# A nanobody against the helical face of an HPt domain

A phenylalanine on one of the target's helices offered its ring to the binder at the edge of a patch of aliphatic and small polar side chains. The target was an HPt domain-containing protein from an unclassified Oleiphilus, and the binder was a 123-residue nanobody. All structures and binding effects described here were computed, not measured.

Target sequence, possibly one domain of the protein: MSDQTSESQCIDMDKLTETFMNNMDIVKQVLSSFKGSFVTFEEEFLNAQQQGDTELMSRLAHGLKGSAGNIRASSLSAKAADLQHKIDLGEAPGLLAEEVISGLAALICEIDAVTTG

Starting nanobody: QVQLQESGGGLVQAGGSLRLSCTASGRTDLIYAMGWFRQAPGKDREFVAAIEWSGGRTDNAGSVKGRFTISRDNAKNTVYLQMNSLKPEDTAVYYCAAAVMQLGPGNYVYVYWGQGTQVTVSS

This is the structural model for those sequences.
């Protein structure tokens, strides 16, 4: 309720916490693991794009889709799915890549607040 | 919660074999994969092998490839580590661990741990 912006952009913390039976230590471990896996996503994706490696771009988007979904970040998961689909059709990622990268940055900030607060 | 119980450790001569077991109980529906880790005295804990709960995909550390085999029996909620051609450097406490999700290739989130079982390989 008091954190409207975080709920609209990032993690459904109620669902994530319920998944692990309200064990916040596990929730924090899961979120920290996500951050560690995806802190380099932007660099990897942009490098793949610069090299024309569309297969790697698709795999990176696919991984983000699945992992964001697993931590109940459904908006980012859906955008990553759209990004993957666009790449698989042979289209340039365009603004959608920027939206995914920006959404991931916001998600990582929310994870930092939850895991350090 | 998930509880993990290891068994099968012991003393064996170099060149011998042991089979470790790990049985999971409790909320086993939370388990995505099971793994084995080991820690020798004075050293960091290291990955040994993992098996996905569904589908049975396995990974082995390079140091044990060809000598150790991980397998599972879903009906018993049990994973096994068959250790062949044992060497003194395999001496360690072996820990079973359960992962609750995968975040990428080879990147599992292990949150439940057994208490460990001692394996000692004598010369």

Numbering ran sequentially along each chain, without an antibody scheme. The starting design engaged mainly through its third hypervariable loop, CDR3. Binder Val100 and Met101 both met that phenylalanine, target Phe20, while binder Leu103 lay against target Ser33, Phe34 and Ser67. Further along the loop, Asn107 hydrogen-bonded to target Ser37, Val109 covered target Val30 and Ser33, Val111 touched target Gln29, and Tyr112 rested on target Ile26. From CDR1, Arg27 reached target Met21.

A script chose the substitutions, and each variant was built on the running best.

## Tyr110→Asn

The predicted effect of Tyr110→Asn on binding was negative, and the starting design was kept. This CDR3 tyrosine had only grazed target Gln29, yet with asparagine the nanobody could not be placed reliably. So faint a contact did not explain the loss, although the ring may have helped to shape the loop.

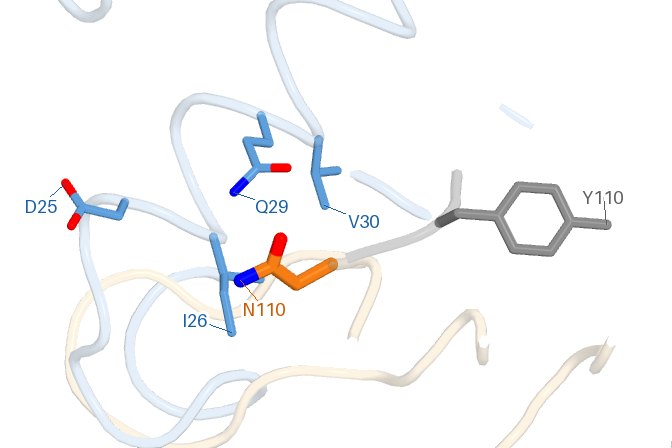
Tyr110→Asn overlaid on the earlier pose, with the old side chain gray, the new one orange, and target Asp25, Ile26, Gln29 and Val30 blue. Each close-up shows one of several predicted models, with close polar atoms joined by dashes; only those that persist from model to model count as bonds in the text.

## Val109→Glu

The Val109→Glu variant's modelled binding underperformed the running best. Valine had sat against target Val30 and Ser33, whereas glutamate left the binding geometry uncertain. A carboxylate is costly to strip of water, and the nonpolar Val30 probably offered little in return. Valine stayed.

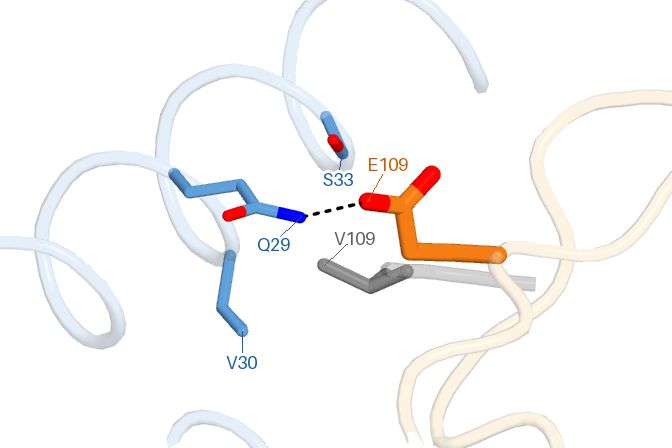
Val109→Glu beside target Gln29, Val30 and Ser33.

## Met101→Lys

The Met101→Lys variant was expected to bind far less avidly than the running best and was dropped. Methionine had spanned target Phe20, Val30 and Asn70, but no dependable complex emerged with lysine. Both side chains are long and flexible, which suggested that the trouble lay in bringing a charge into a largely hydrophobic site.

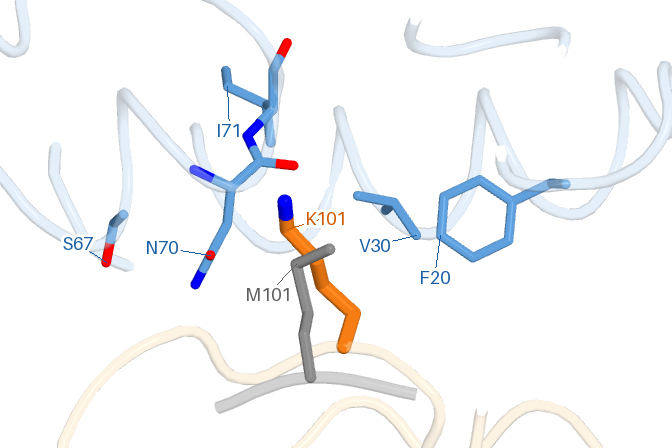
Met101→Lys overlaid on the earlier pose, among target Phe20, Val30, Ser67, Asn70 and Ile71.

## Met101→Phe

The computed effect of Met101→Phe on binding was neutral. The ring met the same target residues as methionine: Phe20, Val30 and Asn70. Nearby, binder Leu103 gained a backbone hydrogen bond to target Asn70, while binder Val100 lost touch with target Phe20. The site apparently accepted another large hydrophobe without benefiting from it, and methionine was retained.

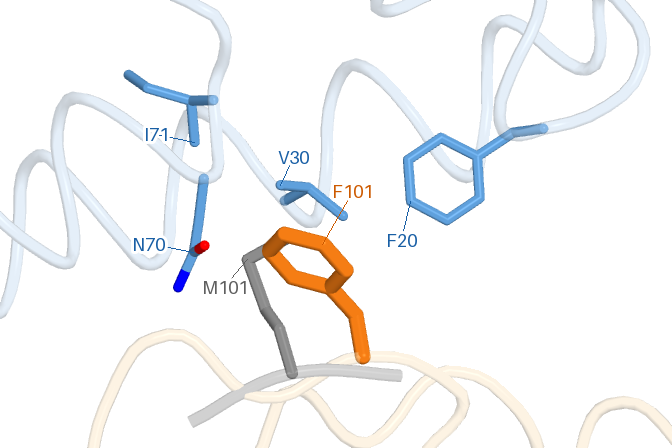
Met101→Phe with target Phe20, Val30, Asn70 and Ile71.

## Tyr32→Lys

The Tyr32→Lys variant's predicted binding paralleled the running best. Neither side chain at this CDR1 position made a lasting contact with the target, which presumably explained why a new charge mattered so little. The substitution was not carried forward.

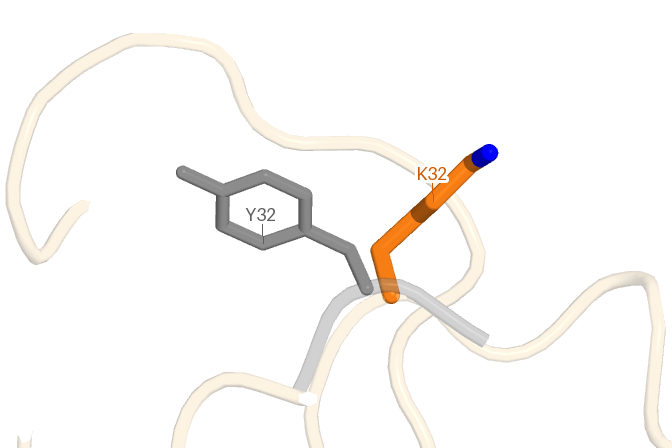
Tyr32→Lys, with no target residue near enough to be drawn.

## Tyr112→Met

The Tyr112→Met variant was predicted to bind more avidly and became the running best. Tyrosine, at the end of CDR3, had rested on target Ile26. Methionine found no steady partner, but binder Val100 now reached Ile26. The benefit may therefore have come from a resettling of the loop.

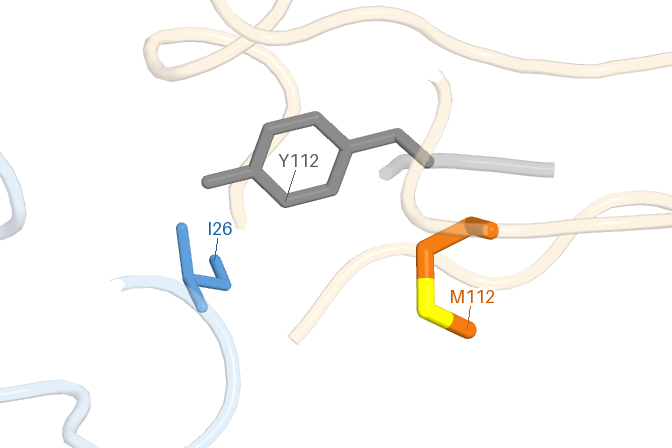
Tyr112→Met near target Ile26.

## Val100→Tyr

The modelled effect of Val100→Tyr on binding was negative, so valine remained. Tyrosine preserved the contacts with target Phe20 and Ile26, but binder Val111 parted from target Gln29. The larger side chain gained no new partner and may have displaced the neighbouring stretch of CDR3.

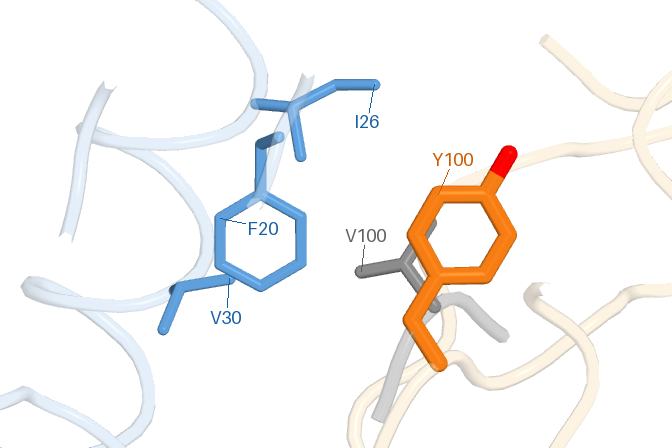
Val100→Tyr with target Phe20, Ile26 and Val30.

## Leu30→Pro, Leu103→Gly and Tyr110→Thr

In predicted binding, the variant combining Leu30→Pro, Leu103→Gly and Tyr110→Thr underperformed the running best and was set aside. Proline in CDR1 gave up leucine's contact with target Met21. Glycine lost the packing against target Ser33, Phe34 and Ser67, along with the backbone hydrogen bond to Ser67. The nanobody adopted a different pose, with Thr110 brushing target Phe20 where tyrosine had brushed Gln29. Lost hydrophobic surface was a plausible cause, but no single substitution could be blamed.

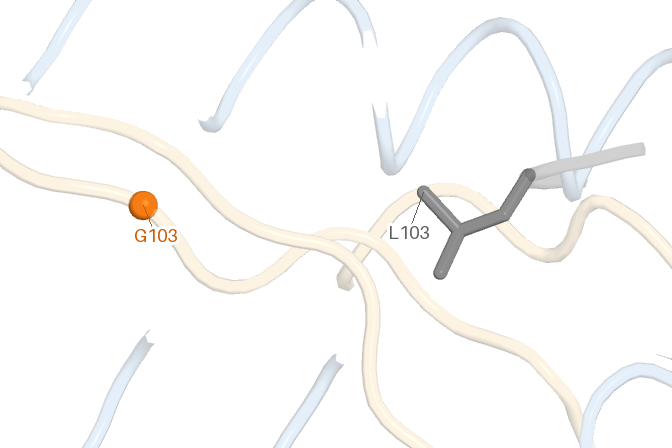
Leu103→Gly, with the old binder overlaid on the new pose and no target residue near enough to be drawn.

## Met101→Arg, Leu103→Phe and Asn107→Phe

The variant carrying Met101→Arg, Leu103→Phe and Asn107→Phe was expected to bind far less avidly than the running best, and none of the three was kept. The old residues had supplied packing around target Phe20 and Phe34 and a hydrogen bond to target Ser37. The new ones gave no trustworthy arrangement. Arginine recalled the charge introduced by lysine at position 101, although its share of the loss was not isolated.

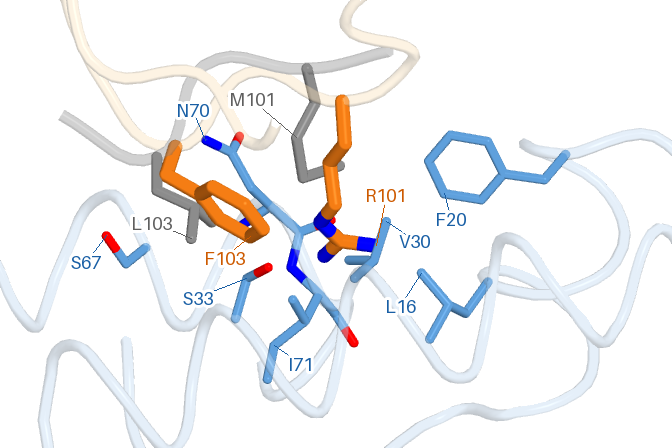
Leu103→Phe and Met101→Arg overlaid on the earlier pose, near target Phe20, Val30, Ser33, Ser67 and Asn70.

## Leu103→Phe

The predicted effect of Leu103→Phe alone was positive, and it joined Met112 in the running best. Phenylalanine kept leucine's contacts with target Ser33, Phe34 and Ser67 and extended to Phe38 and Ile71. The backbone hydrogen bond to target Ser67 disappeared, as did the contact between binder Val100 and target Ile26. Broader coverage of aromatic and aliphatic surface seemed to outweigh both losses, a benefit that the preceding combination had hidden.

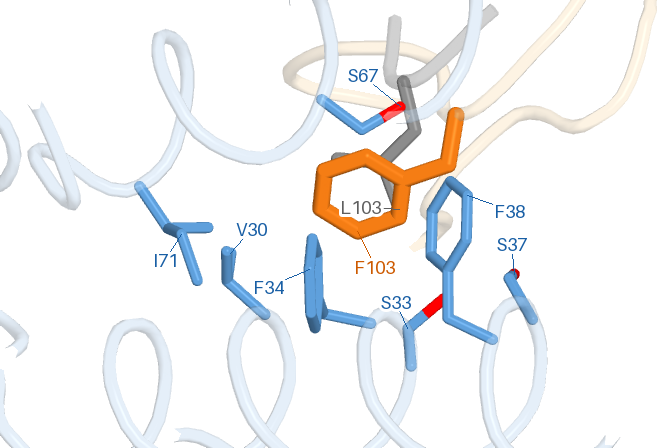
Leu103→Phe among target Val30, Ser33, Phe34, Phe38, Ser67 and Ile71.

## Met101→Gly

The Met101→Gly variant's computed binding fell far short of the running best, and methionine stayed. Glycine had no side chain to lay against target Phe20, Val30 and Asn70, and the complex could not be modelled with confidence. Emptying this site, and perhaps loosening the loop, appeared to be costly even without a charge.

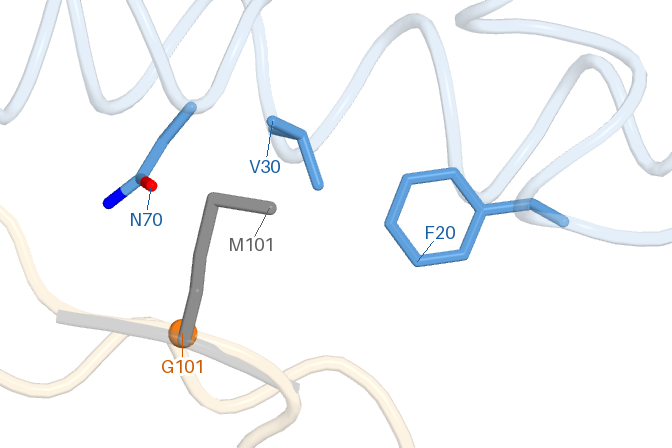
Met101→Gly overlaid on the earlier pose, facing target Phe20, Val30 and Asn70.

## Val109→Gln

The Val109→Gln variant was predicted to bind far less avidly than the running best and was not adopted. Glutamine exchanged valine's packing against target Val30 and Ser33 for a hydrogen bond to Ser33, and binder Phe103 gained a contact with target Ser37. In this version of the loop, those additions apparently did not repay the lost nonpolar contact.

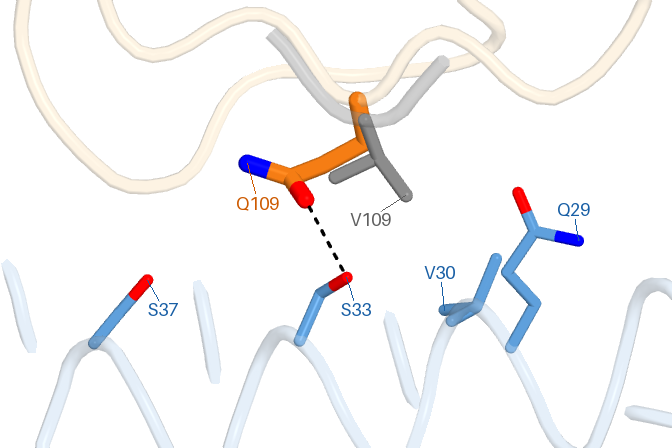
Val109→Gln beside target Gln29, Val30, Ser33 and Ser37.

## Val109→Asn

The modelled effect of Val109→Asn on binding was strongly negative, and valine again remained. Asparagine only skimmed target Val30 and Ser33. More polar than valine and shorter than glutamine, it seemed to provide neither the packing of one nor the hydrogen bond of the other.

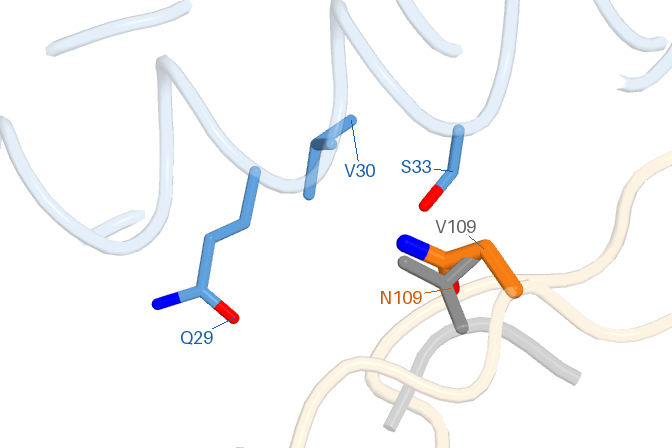
Val109→Asn beside target Gln29, Val30 and Ser33.

## Gln102→Ser, Val109→Gln and Met112→Tyr

In predicted binding, the variant with Gln102→Ser, Val109→Gln and Met112→Tyr outperformed the running best, and all three were carried forward. Ser102 preserved a backbone hydrogen bond to target Asn70, and Gln109 again traded packing for a hydrogen bond to target Ser33. The restored Tyr112 lay against target Ile26, which methionine had scarcely reached. Binder Phe103 also gained target Val30, and binder Tyr110 formed a backbone hydrogen bond to target Gln29.

The single substitutions would not have foretold this result, since Gln109 had been very costly and Met112 had been preferred to tyrosine. Possibly Phe103 now covered the part of target Val30 that valine had vacated. The gain could be credited only to the combination.

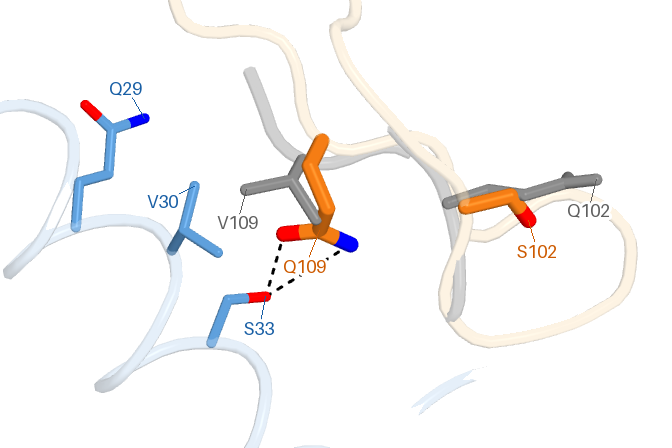
Val109→Gln and Gln102→Ser, with target Gln29, Val30 and Ser33.

## Phe103→Tyr, Val111→His and Tyr112→Leu

The variant with Phe103→Tyr, Val111→His and Tyr112→Leu was expected to bind far less avidly than the running best and was discarded. Phe103 had nestled among target Val30, Ser33, Phe34, Ser67 and Ile71, while Val111 and Tyr112 shared target Ile26. No reliable pose remained. A buried hydroxyl or a poorer fit around Ile26 could have contributed, but the effects could not be separated.

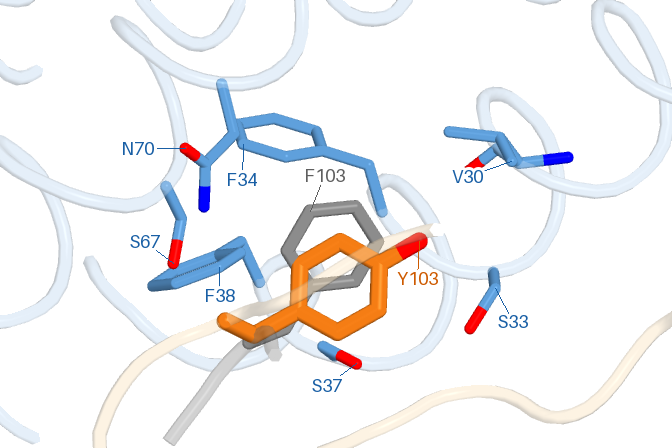
Phe103→Tyr overlaid on the earlier pose, among target Val30, Ser33, Phe34, Phe38 and Ser67.

## Val100→Trp

The computed effect of Val100→Trp on binding was strongly negative, and valine was kept. Tryptophan maintained the contact with target Phe20 and added Thr19, but binder Tyr112 came away from target Ile26. As with tyrosine at position 100, a large ring cost a contact at the other end of CDR3, suggesting that space here was limited.

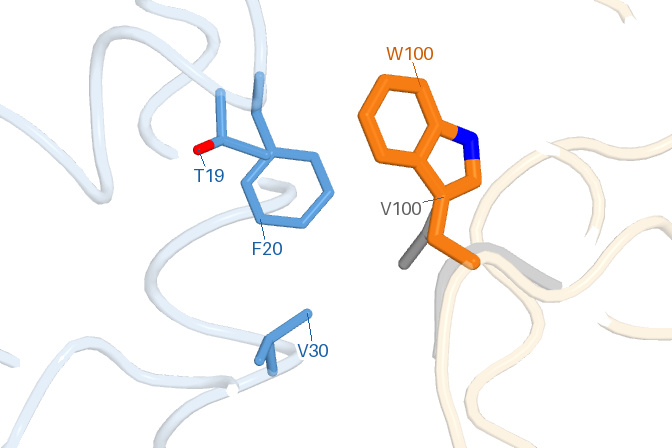
Val100→Trp with target Thr19, Phe20 and Val30.

## Met101→Gly in the revised loop

Modelled binding of the new Met101→Gly variant underperformed the running best by a wide margin, so methionine was retained. Without the side chain that bridged target Phe20, Val30 and Asn70, the nanobody once more lacked a well-defined placement. The intervening substitutions had apparently not relieved its dependence on this position.

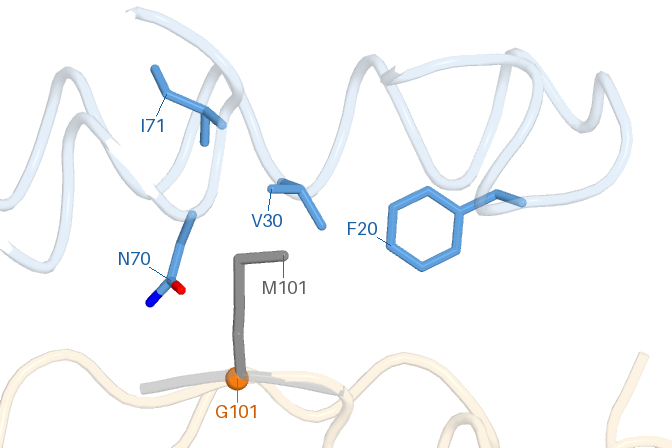
Met101→Gly overlaid on the earlier pose, facing target Phe20, Val30, Asn70 and Ile71.

## Tyr110→His

The Tyr110→His variant was predicted to bind less avidly than the running best, and tyrosine stayed. The backbone hydrogen bond to target Gln29 survived, so the contacts did not account for the decline. Together with the asparagine result, this hinted that tyrosine served the nanobody's own structure.

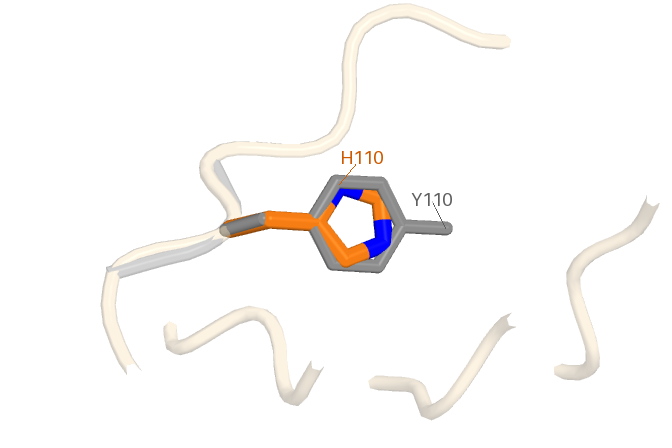
Tyr110→His, with no target residue near enough to be drawn.

## Phe103→Ile, Gly104→Asn and Val111→His

The predicted joint effect of Phe103→Ile, Gly104→Asn and Val111→His was strongly negative, and the running best stood. The variant removed the ring lying against target Phe34 and Ile71, enlarged a glycine that had lightly touched target Ser67, and replaced a valine on target Ile26 with a more polar residue. Its position on the target was uncertain. Poorer packing and a more restricted backbone were both plausible causes.

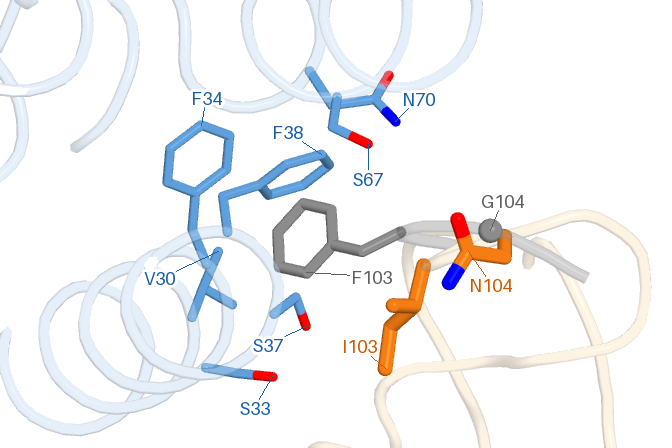
Phe103→Ile and Gly104→Asn overlaid on the earlier pose, near target Val30, Ser33, Phe34, Phe38 and Ser67.

## The resulting design

The best design overall came from the combination of Gln102→Ser, Val109→Gln and Met112→Tyr. Because position 112 had reverted, it differed from the start only by Gln102→Ser, Leu103→Phe and Val109→Gln. It was predicted to bind far better than the starting nanobody, and its interface was modelled with confidence.

Final nanobody: QVQLQESGGGLVQAGGSLRLSCTASGRTDLIYAMGWFRQAPGKDREFVAAIEWSGGRTDNAGSVKGRFTISRDNAKNTVYLQMNSLKPEDTAVYYCAAAVMSFGPGNYQYVYWGQGTQVTVSS

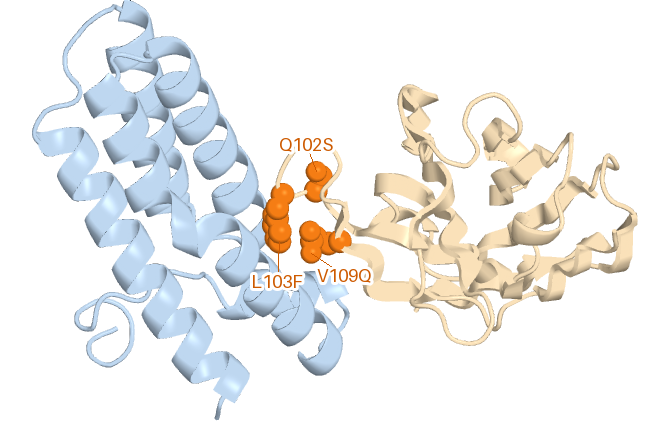
The final complex, with the target pale blue, the binder pale orange, and the side chains that differ from the start as orange spheres.

## What the target wanted from a binder

The predictions favored two large hydrophobic side chains in CDR3. At binder position 101, methionine or phenylalanine covered target Phe20, Val30 and Asn70, whereas lysine and glycine were strongly disfavored. At position 103, phenylalanine improved on leucine in the site around target Phe34, Ser67 and Ile71. Glycine, tyrosine and isoleucine appeared there only in losing combinations, so their individual effects remained unknown.

Around this core, the models preferred a compact valine to bulky aromatics at binder position 100, and tyrosine to asparagine or histidine at 110. Binder Val111 and Tyr112 covered target Ile26, although methionine at 112 had been favored in an earlier loop. Hydrogen bonds joined binder Asn107 to target Ser37 and Gln109 to target Ser33, with backbone bonds linking Ser102 to target Asn70 and Tyr110 to target Gln29. Outside CDR3, binder Arg27 lay against target Met21, and framework Gln1 hydrogen-bonded to the backbone of target Phe20.

The predictions argued against charging or emptying position 101, crowding position 100, or making position 109 polar in isolation. Glutamine at 109 was favored only when Ser102 and Tyr112 came with it, so those residues were best treated as a set.